# Side-chain chemistry at a helical face of UDP-N-acetylglucosamine kinase

## The site and the starting contacts

The target is a bacterial UDP-N-acetylglucosamine kinase, and the site is a mostly helical surface that poses a mixed problem. Aromatic side chains offer greasy area, but acidic and basic groups sit close around them. A binder must cover the first while answering the charges of the second. All structures and binding effects described here are computed, and none has been measured.

Target sequence: MCEKKNLILLISGVPGAGKTTISYELLKKMDYFRIVQETDILREIIRGYNDYLSQSMPNIYGNFEEPASHSELLSYDRSKQQCIIMKNSIDEIIKRQNRKCIPTIICGVHIIPEILYDTISGENIKYINLYFDCEKDLYSHLKIRDKNKYGEKNIPFLFKMNSELRDKFFYMQSKSPETFISINVGKLTINETVNTILEFVQNKTNFDIHKT

The binder is a 70-residue helical minibinder.

Starting design: NEFKEDLRFGLALILAVRKGQLSESSAKSMAKKYLDDDMIEYIEKLKNKYDDEELKKFLKELDDEDDDDD

A model of the two together, with the target as the first chain:
């Protein structure tokens, strides 16, 4: 059993915000975090039980089945419903990582503090949102990552989701600036974003975060 | 305490705009979502009256009153 506190970093943002890239850059640069866990993988694990869920728990199945439209797929409300269902699994992962003293980054569209913060909180837990302030910046990031534009028709829906998550995250940050930070990745390079996170973690963590 | 929380949010929006982190239109949209008209008017008066260092000092004083007594 680990008696020492270890940092859990929760990174949110819409597709195109760079959550995974930033997470792995943090893993490389800090020499502290040992693993990145993506919530998209947890979602696919749940979908692996679709035959059982369709019969036994149809409400859960309906939240993870393939949706009929982009607005249903790429909405803040749908991500919140999936987050509600995934919340206990995320909490159990964090409890395990704390018991094993494994500093961990968890990133994904399902990192929604509105749903998670009431039970997934503490001195060792930091929430980071990667956001865009305008639609153009989101489009530019997706265009670089996807040569066949990730749903050219999807950009307005992704930006709406981005803005809803951003707005709530800013509100929570204003109340708890030691726990939450919002970062405009449309205005920063990857390296600048990573450095901003490093400064936040170093300044707002009241225990030793150096590798031992 | 709700007044202090709303004031913190309003001041954070002002500072985010001045740092170039948010557009003024995004900040106005957020303010309308979470603040009533009286608070928005008050925040606009503070924005017009005080510079960044004064607003940061005001924000720090709000935090000290609530959270630093422990």
């Amino acid at each position: 059993m680990c008696e020492k506190k270890n940092l859990i970093l929760l990174i949110s943002g819409v597709p195109g915000a760079g959550k995974t890239t930033i997470s792995y850059e943090l893993l490389k640069k800090m020499d502290y975090f040992r693993i990145v866990q993506e919530t998209d993988i947890l979602r696919e694990i749940i979908r692996g039980y679709n035959d059982y869920l369709s019969q036994s728990m149809p409400n859960i199945y309906g939240n993870f089945e393939e949706p009929a439209s982009h607005s249903e797929l790429l909405s803040y409300d749908r991500s919140k419903q999936q987050c509600i269902i995934m919340k206990n699994s995320i909490d159990e992962i964090i409890k395990r990582q704390n018991r094993k003293c494994i500093p961990t980054i968890i990133c994904g569209v399902h990192i929604i503090p509105e749903i998670l913060y009431d039970t997934i909180s503490g001195e060792n837990i930091k929430y980071i949102n990667l956001y865009f302030d305008c639609e153009k910046d989101l489009y530019s990031h997706l265009k670089i990552r996807d040569k066949n534009k990730y749903g050219e028709k999807n950009i307005p829906f992704l930006f709406k989701m981005n803005s809803e998550l951003r707005d709530k995250f800013f509100y929570m940050q204003s109340k708890s600036p030691e726990t939450f930070i919002s970062i405009n990745v449309g205005k920063l390079t990857i390296n600048e974003t990573v450095n901003t996170i490093l400064e936040f973690v170093q300044n707002k963590t009241n225990f030793d975060i150096h590798k031992t | 305490n709700e007044f202090k929380e709303d004031l913190r949010f309003g001041l954070a929006l002002i500072l985010a705009v001045r740092k170039g982190q948010l557009s003024e239109s995004s900040a106005k949209s957020m303010a309308k979502k979470y603040l009533d008209d009286d608070m928005i008017e008050y925040i606009e008066k503070l924005k017009n009256k005080y510079d960044d260092e004064e607003l940061k000092k005001f924000l720090k004083e709000l935090d000290d009153e609530d959270d630093d007594d422990d």

In the starting model, helix 1 of the binder lays Phe9 on target residues Phe170, Tyr171 and Ser174, while Ala16 touches Phe170 and Glu5 forms a salt bridge with Lys175. In the loop that follows, the backbone of Gln21 hydrogen-bonds to target Tyr131 and Asn184, Leu22 packs on Tyr131 and Phe170, and Ser23 hydrogen-bonds to Asp133 through both backbone and side chain. On helix 2, Ser26 also hydrogen-bonds to Asp133, Met30 covers Arg166, Asp167 and Phe170, Lys33 pairs with Asp167, and Tyr34 packs on Tyr171. This design is the first current lead.

## The loop leucine and Tyr34

Step 1 combines L22F in the loop with Y34D on helix 2. The pair is expected to hurt binding badly, so the current lead stays. Leu22 had been packing on target Tyr131 and Phe170, and Tyr34 on Tyr171; the model cannot place either replacement with confidence. A likely factor is that aspartate, small and charged, offers Tyr171 little to pack against.

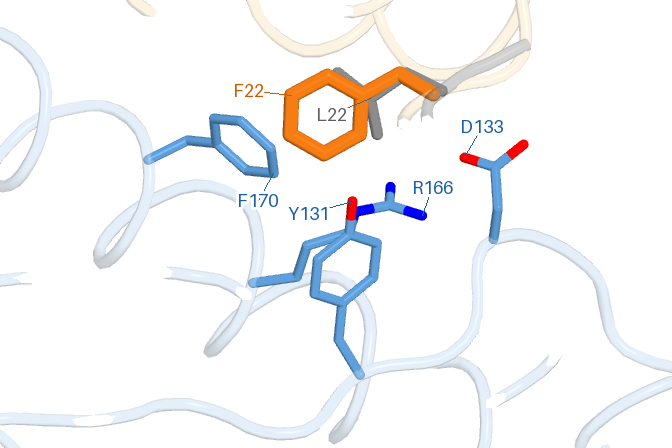
Close-up of L22F, with the old side chain in gray, the new one in orange and target residues Tyr131, Asp133, Arg166 and Phe170 in blue. Only one of the repeated predictions is pictured each time, with dashes for its possible hydrogen bonds; a bond that most other predictions lack is treated as absent in the text.

Step 2 brings R8K, L22A and Y34L to the same lead. Together they are expected to hurt, again by a wide margin, and none is kept. Arg8 made only marginal contact with target Ser174, whereas Leu22 and Tyr34 both had packing to lose. Alanine at position 22 probably leaves too little bulk against Tyr131 and Phe170, though the three mutations cannot be separated.

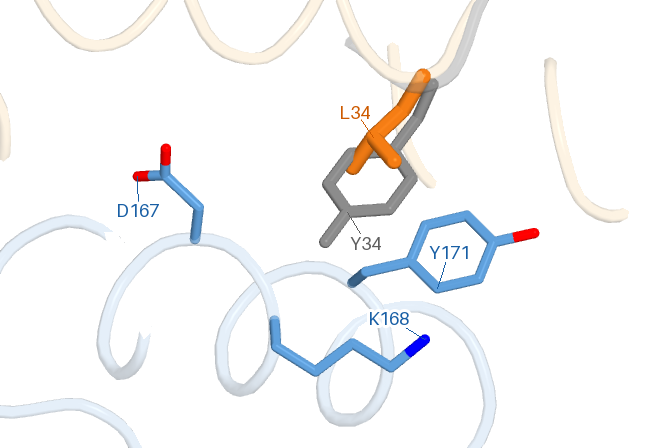
Close-up of Y34L beside target residues Asp167, Lys168 and Tyr171.

## Around Lys175 and Phe170

Step 3 tests E5A, F9W and Y34F. A large loss is expected, and the current lead is unchanged. Glu5 held a salt bridge with target Lys175, Phe9 packed on Phe170, Tyr171 and Ser174, and Tyr34 on Tyr171; no reliable arrangement emerges for the new side chains. Alanine has no charge to offer Lys175, which may be part of the cost.

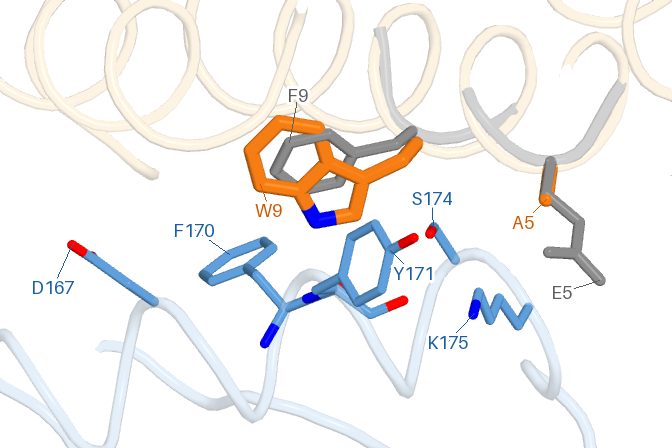
Close-up of F9W and E5A near target residues Asp167, Phe170, Tyr171, Ser174 and Lys175.

Step 4 carries E5I, D6I and Y34R. This set is also expected to hurt severely, and the lead remains as it was. The salt bridge from Glu5 to target Lys175 and the packing of Tyr34 on Tyr171 are both put at risk, while Asp6 had no steady contact to lose. Isoleucine at position 5 plausibly fails Lys175 for want of a negative charge.

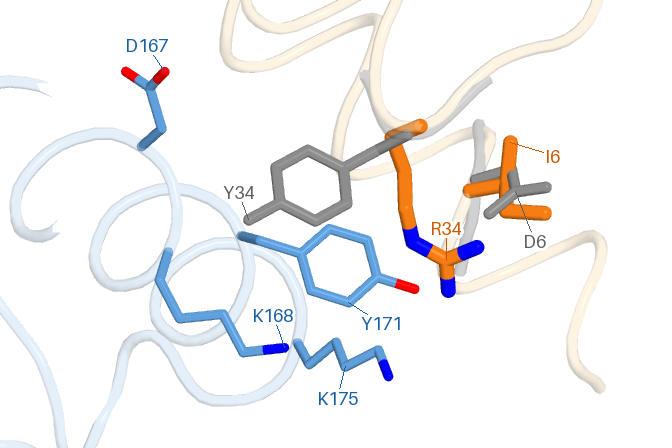
Close-up of Y34R and D6I near target residues Asp167, Lys168, Tyr171 and Lys175.

Step 5 introduces F9Y, S23G and S26G. Binding is expected to suffer greatly, so the mutations are dropped. Ser23 and Ser26 both hydrogen-bonded to target Asp133, and Phe9 sat on Phe170, Tyr171 and Ser174. Glycine has no hydroxyl, so the side-chain hydrogen bonds to Asp133 are necessarily gone, a probable contributor to a result that the model cannot resolve into a clear pose.

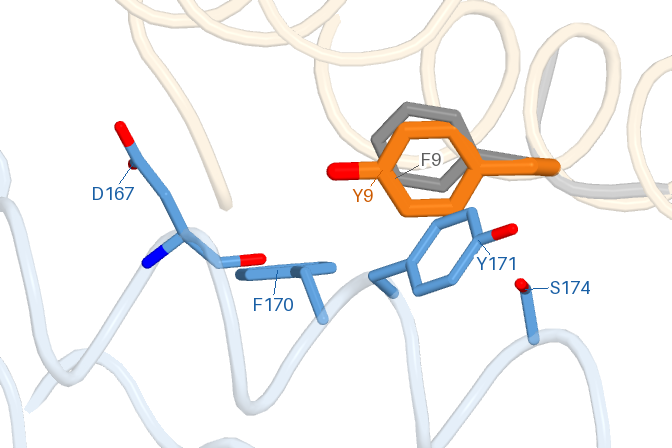
Close-up of F9Y near target residues Asp167, Phe170, Tyr171 and Ser174.

## The loop edge and the charged positions

Step 6 pairs R8F on helix 1 with G20Y in the loop. The computed effect is strongly unfavorable, and the lead does not change. Both original residues sat at the margin, Arg8 just reaching target Ser174 and Gly20 just reaching Asn184 and Lys187. With so little contact beforehand and no dependable pose afterward, the contacts do not explain the size of the loss.

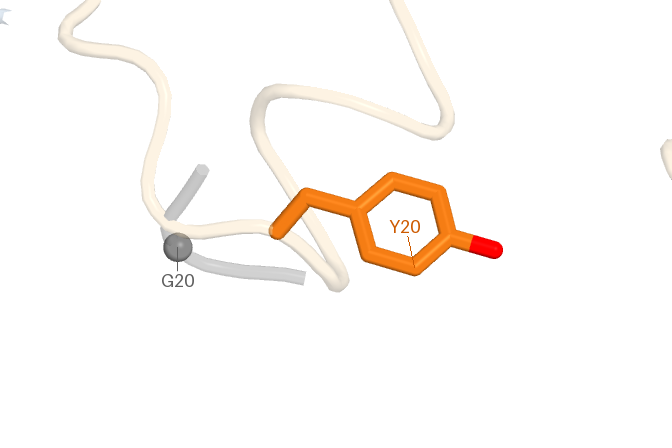
Close-up of G20Y, with no target residue near enough to be drawn.

Step 7 joins E5G on helix 1 to K33P on helix 2. These mutations are expected to hurt, plainly though not drastically, and the lead is retained. Glu5 had paired with target Lys175, and Lys33 with Asp167. Neither glycine nor proline carries a charge, so the likely reason is that both salt bridges lose a partner.

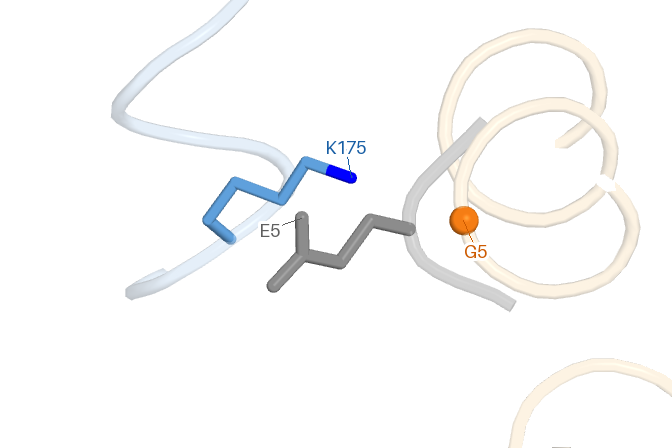
Close-up of E5G beside target residue Lys175.

Step 8 makes S26D and K33L, both on helix 2. The prediction is a heavy loss, and neither goes forward. Ser26 had been hydrogen-bonding to target Asp133 and Lys33 had been bridging to Asp167, but the altered interface is not modelled with any certainty. Both changes seem ill-matched to acidic partners: one adds a negative charge, the other removes a positive one.

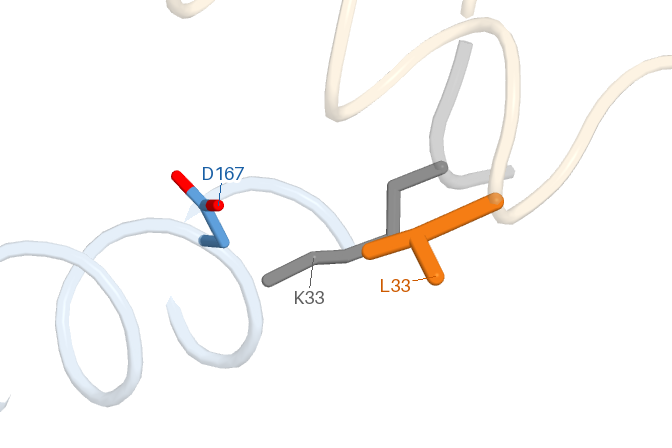
Close-up of K33L beside target residue Asp167.

## The face of helix 1

Step 9 sets F9L alongside Y34A. Together they are expected to hurt a great deal, leaving the current lead in place. Phe9 covered target Phe170, Tyr171 and Ser174, and Tyr34 covered Tyr171. Both replacements are smaller and lack an aromatic ring, so reduced cover over Tyr171 is a reasonable suspicion, although the model gives no firm new pose.

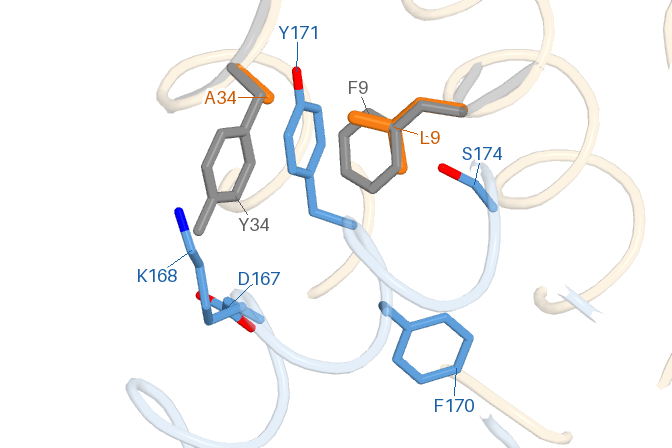
Close-up of F9L and Y34A near target residues Asp167, Lys168, Phe170, Tyr171 and Ser174.

Step 10 applies E5D and A12L. This pair is expected to help, by a clear margin, and the design carrying Asp5 and Leu12 becomes the current lead. Ala12 had only brushed target Ser174; Leu12 packs on Phe170, Gln173 and Ser174. Asp5 still packs on Lys175, though the salt bridge is no longer seen, and Leu22 gives up its contact with Tyr131. The added greasy surface of Leu12 is the likelier source of the gain, but no variant separates the two mutations.

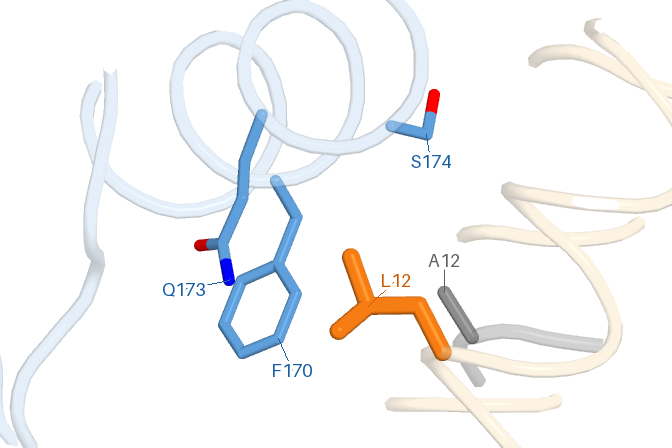
Close-up of A12L beside target residues Phe170, Gln173 and Ser174.

Step 11 adds A16L and D63R to this new lead. The outcome is expected to be much poorer, so neither is kept. Ala16 lay lightly against target Phe170, and Asp63, on helix 4, lightly against Pro177. Leucine may be too bulky for the space beside Phe170, but the pose is uncertain and the pair is not split.

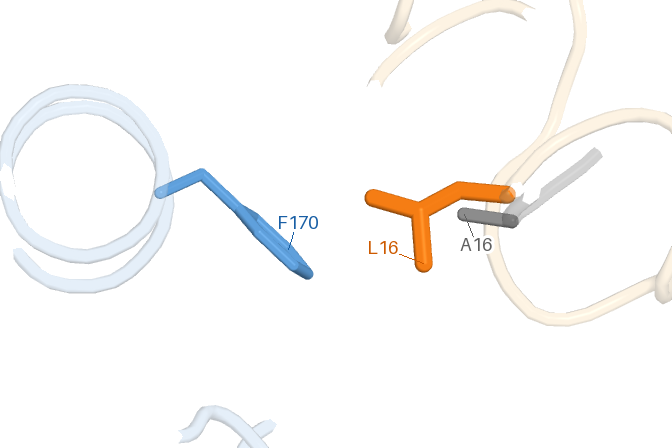
Close-up of A16L beside target residue Phe170.

## Asp167 and the fourth helix

Step 12 combines K33R with D63R. It is expected to hurt moderately, and the lead from step 10 stands. Arg63 now packs on target Pro177, which Asp63 scarcely reached, but Arg33 only grazes Glu164 and Asp167 where Lys33 had a salt bridge. Losing that charge pairing could outweigh the new packing.

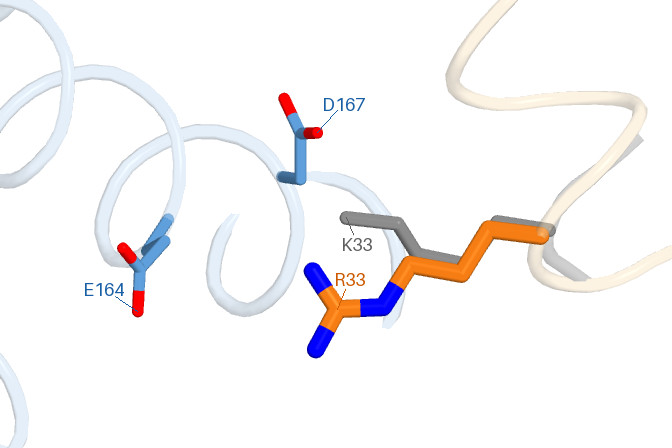
Close-up of K33R beside target residues Glu164 and Asp167.

Step 13 places K33R with L55I and D64E. Again binding is expected to be worse, though not by a large amount, and the lead persists. This time Arg33 keeps the salt bridge with target Asp167, while positions 55 and 64, both on helix 4, have no steady target contact before or after. The listed contacts therefore do not account for the loss.

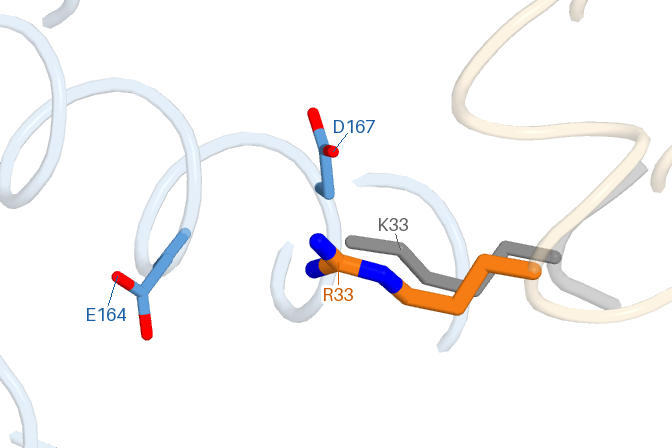
Close-up of K33R beside target residues Glu164 and Asp167, as modelled with L55I and D64E.

## Helix 1 and the loop

Step 14 comprises D5R, L12I and Y34K. A severe loss is expected, and the lead is untouched. Asp5 had packed on target Lys175, Leu12 on Phe170, Gln173 and Ser174, and Tyr34 on Tyr171; none of the substitutes settles into a trustworthy position. Arginine at position 5 probably repels Lys175, since both are positively charged.

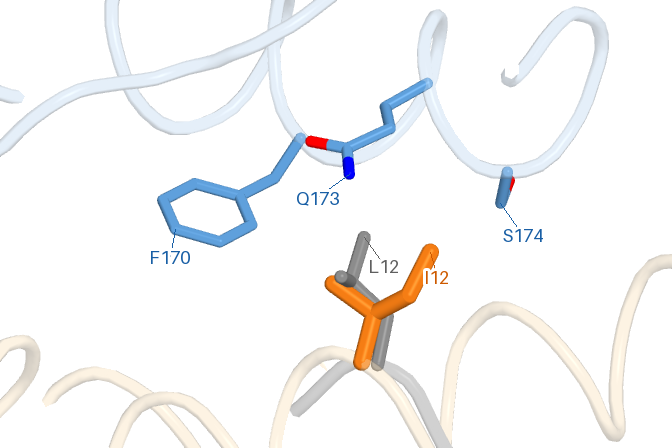
Close-up of L12I beside target residues Phe170, Gln173 and Ser174.

Step 15 unites R8H, L22I and S23Q. The forecast is strongly negative, and all three are discarded. In the lead, Arg8 packs on target Ser174, Leu22 on Phe170, and Ser23 hydrogen-bonds to Asp133 through backbone and side chain. Glutamine is polar but much longer than serine, which may disturb the close approach to Asp133.

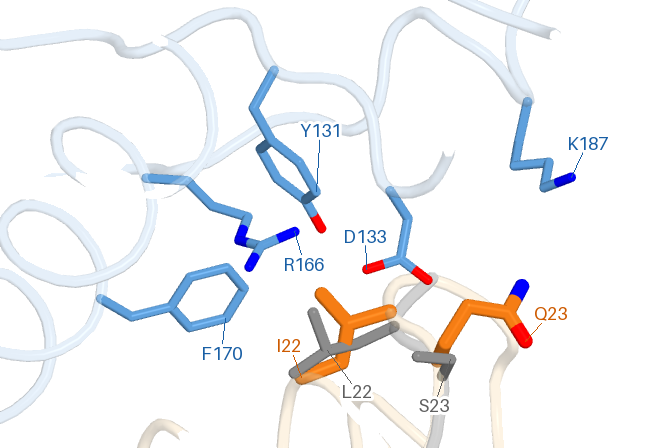
Close-up of L22I and S23Q near target residues Tyr131, Asp133, Arg166, Phe170 and Lys187.

Step 16 puts F9Q and L12P into helix 1. Binding is expected to fall sharply, and the lead is kept. Phe9 and Leu12 together covered target Phe170, Tyr171, Gln173 and Ser174, a patch the model can no longer confidently fill. Proline tends to disrupt helices, so the surface that carries both residues may itself be disturbed.

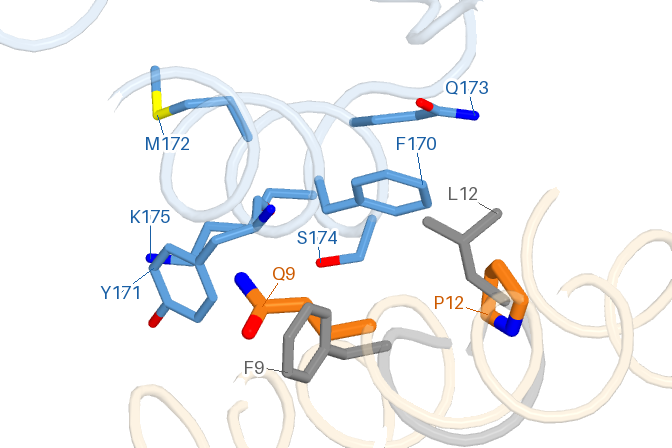
Close-up of L12P and F9Q near target residues Phe170, Tyr171, Met172, Gln173, Ser174 and Lys175.

## Asp167, Tyr171 and Pro177

Step 17 assembles K33R, Y34I and D63R. The set is expected to help greatly, and all three mutations enter the current lead. Ile34 packs on target Asp167 as well as Tyr171, Arg33 keeps the salt bridge with Asp167 despite lying near the like-charged Arg166, and Arg63 packs on Pro177. Elsewhere, Asp5 gains packing on Tyr171, Asp6 a hydrogen bond to Tyr171, and Phe9 a backbone hydrogen bond to Ser174 in place of packing there. Step 12 had the other two mutations on the same lead and was worse, so Y34I makes the difference in this setting, probably because its compact greasy side chain suits this spot. Its effect alone is untested.

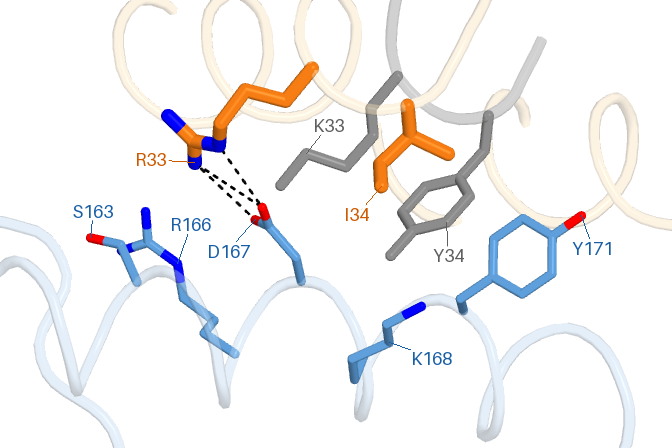
Close-up of Y34I and K33R near target residues Ser163, Arg166, Asp167, Lys168 and Tyr171.

## The final design

The lead after step 17 is the best design overall, with a confidently modelled interface and a large predicted advantage over the start. It carries E5D, A12L, K33R, Y34I and D63R.

Final design: NEFKDDLRFGLLLILAVRKGQLSESSAKSMAKRILDDDMIEYIEKLKNKYDDEELKKFLKELRDEDDDDD

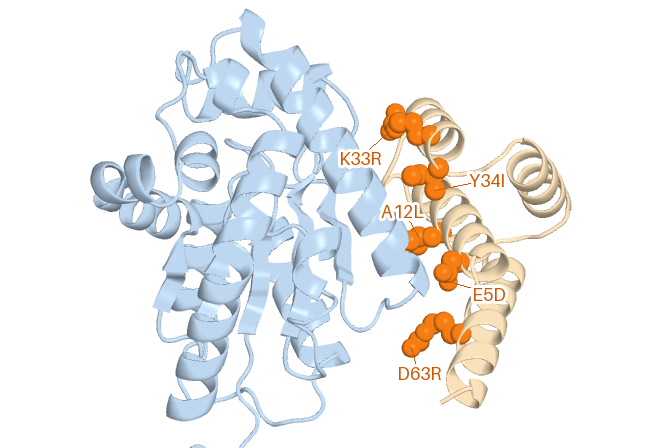
The whole final complex, with the target in pale blue, the binder in pale orange and the side chains that differ from the start as orange spheres.

## What this target wants from a binder

The predictions favor a greasy center ringed by matched charges. Against target Phe170 and its neighbors, they favor Phe at position 9 and Leu at positions 12 and 22. Trp, Tyr, Leu and Gln at 9, Ile and Pro at 12, and Phe, Ala and Ile at 22 all appear in losing designs, though always alongside other mutations. Ala16 is best left small, with the same reservation.

Position 34, facing Tyr171 and Asp167, favors Ile. Tyr serves in the earlier leads, while Asp, Leu, Phe, Arg, Ala and Lys all occur in losing sets. Leucine's presence there warns that greasiness alone may not be enough.

Charge should oppose charge. An acid at position 5 suits Lys175, and a base at position 33 suits Asp167, but K33R pays off only in the company of Y34I. Asp133 favors the small hydroxyls of Ser23 and Ser26; Gly at either, Gln at 23 and Asp at 26 are best avoided. Arg63 adds cover on Pro177, yet that contact does not guarantee a gain.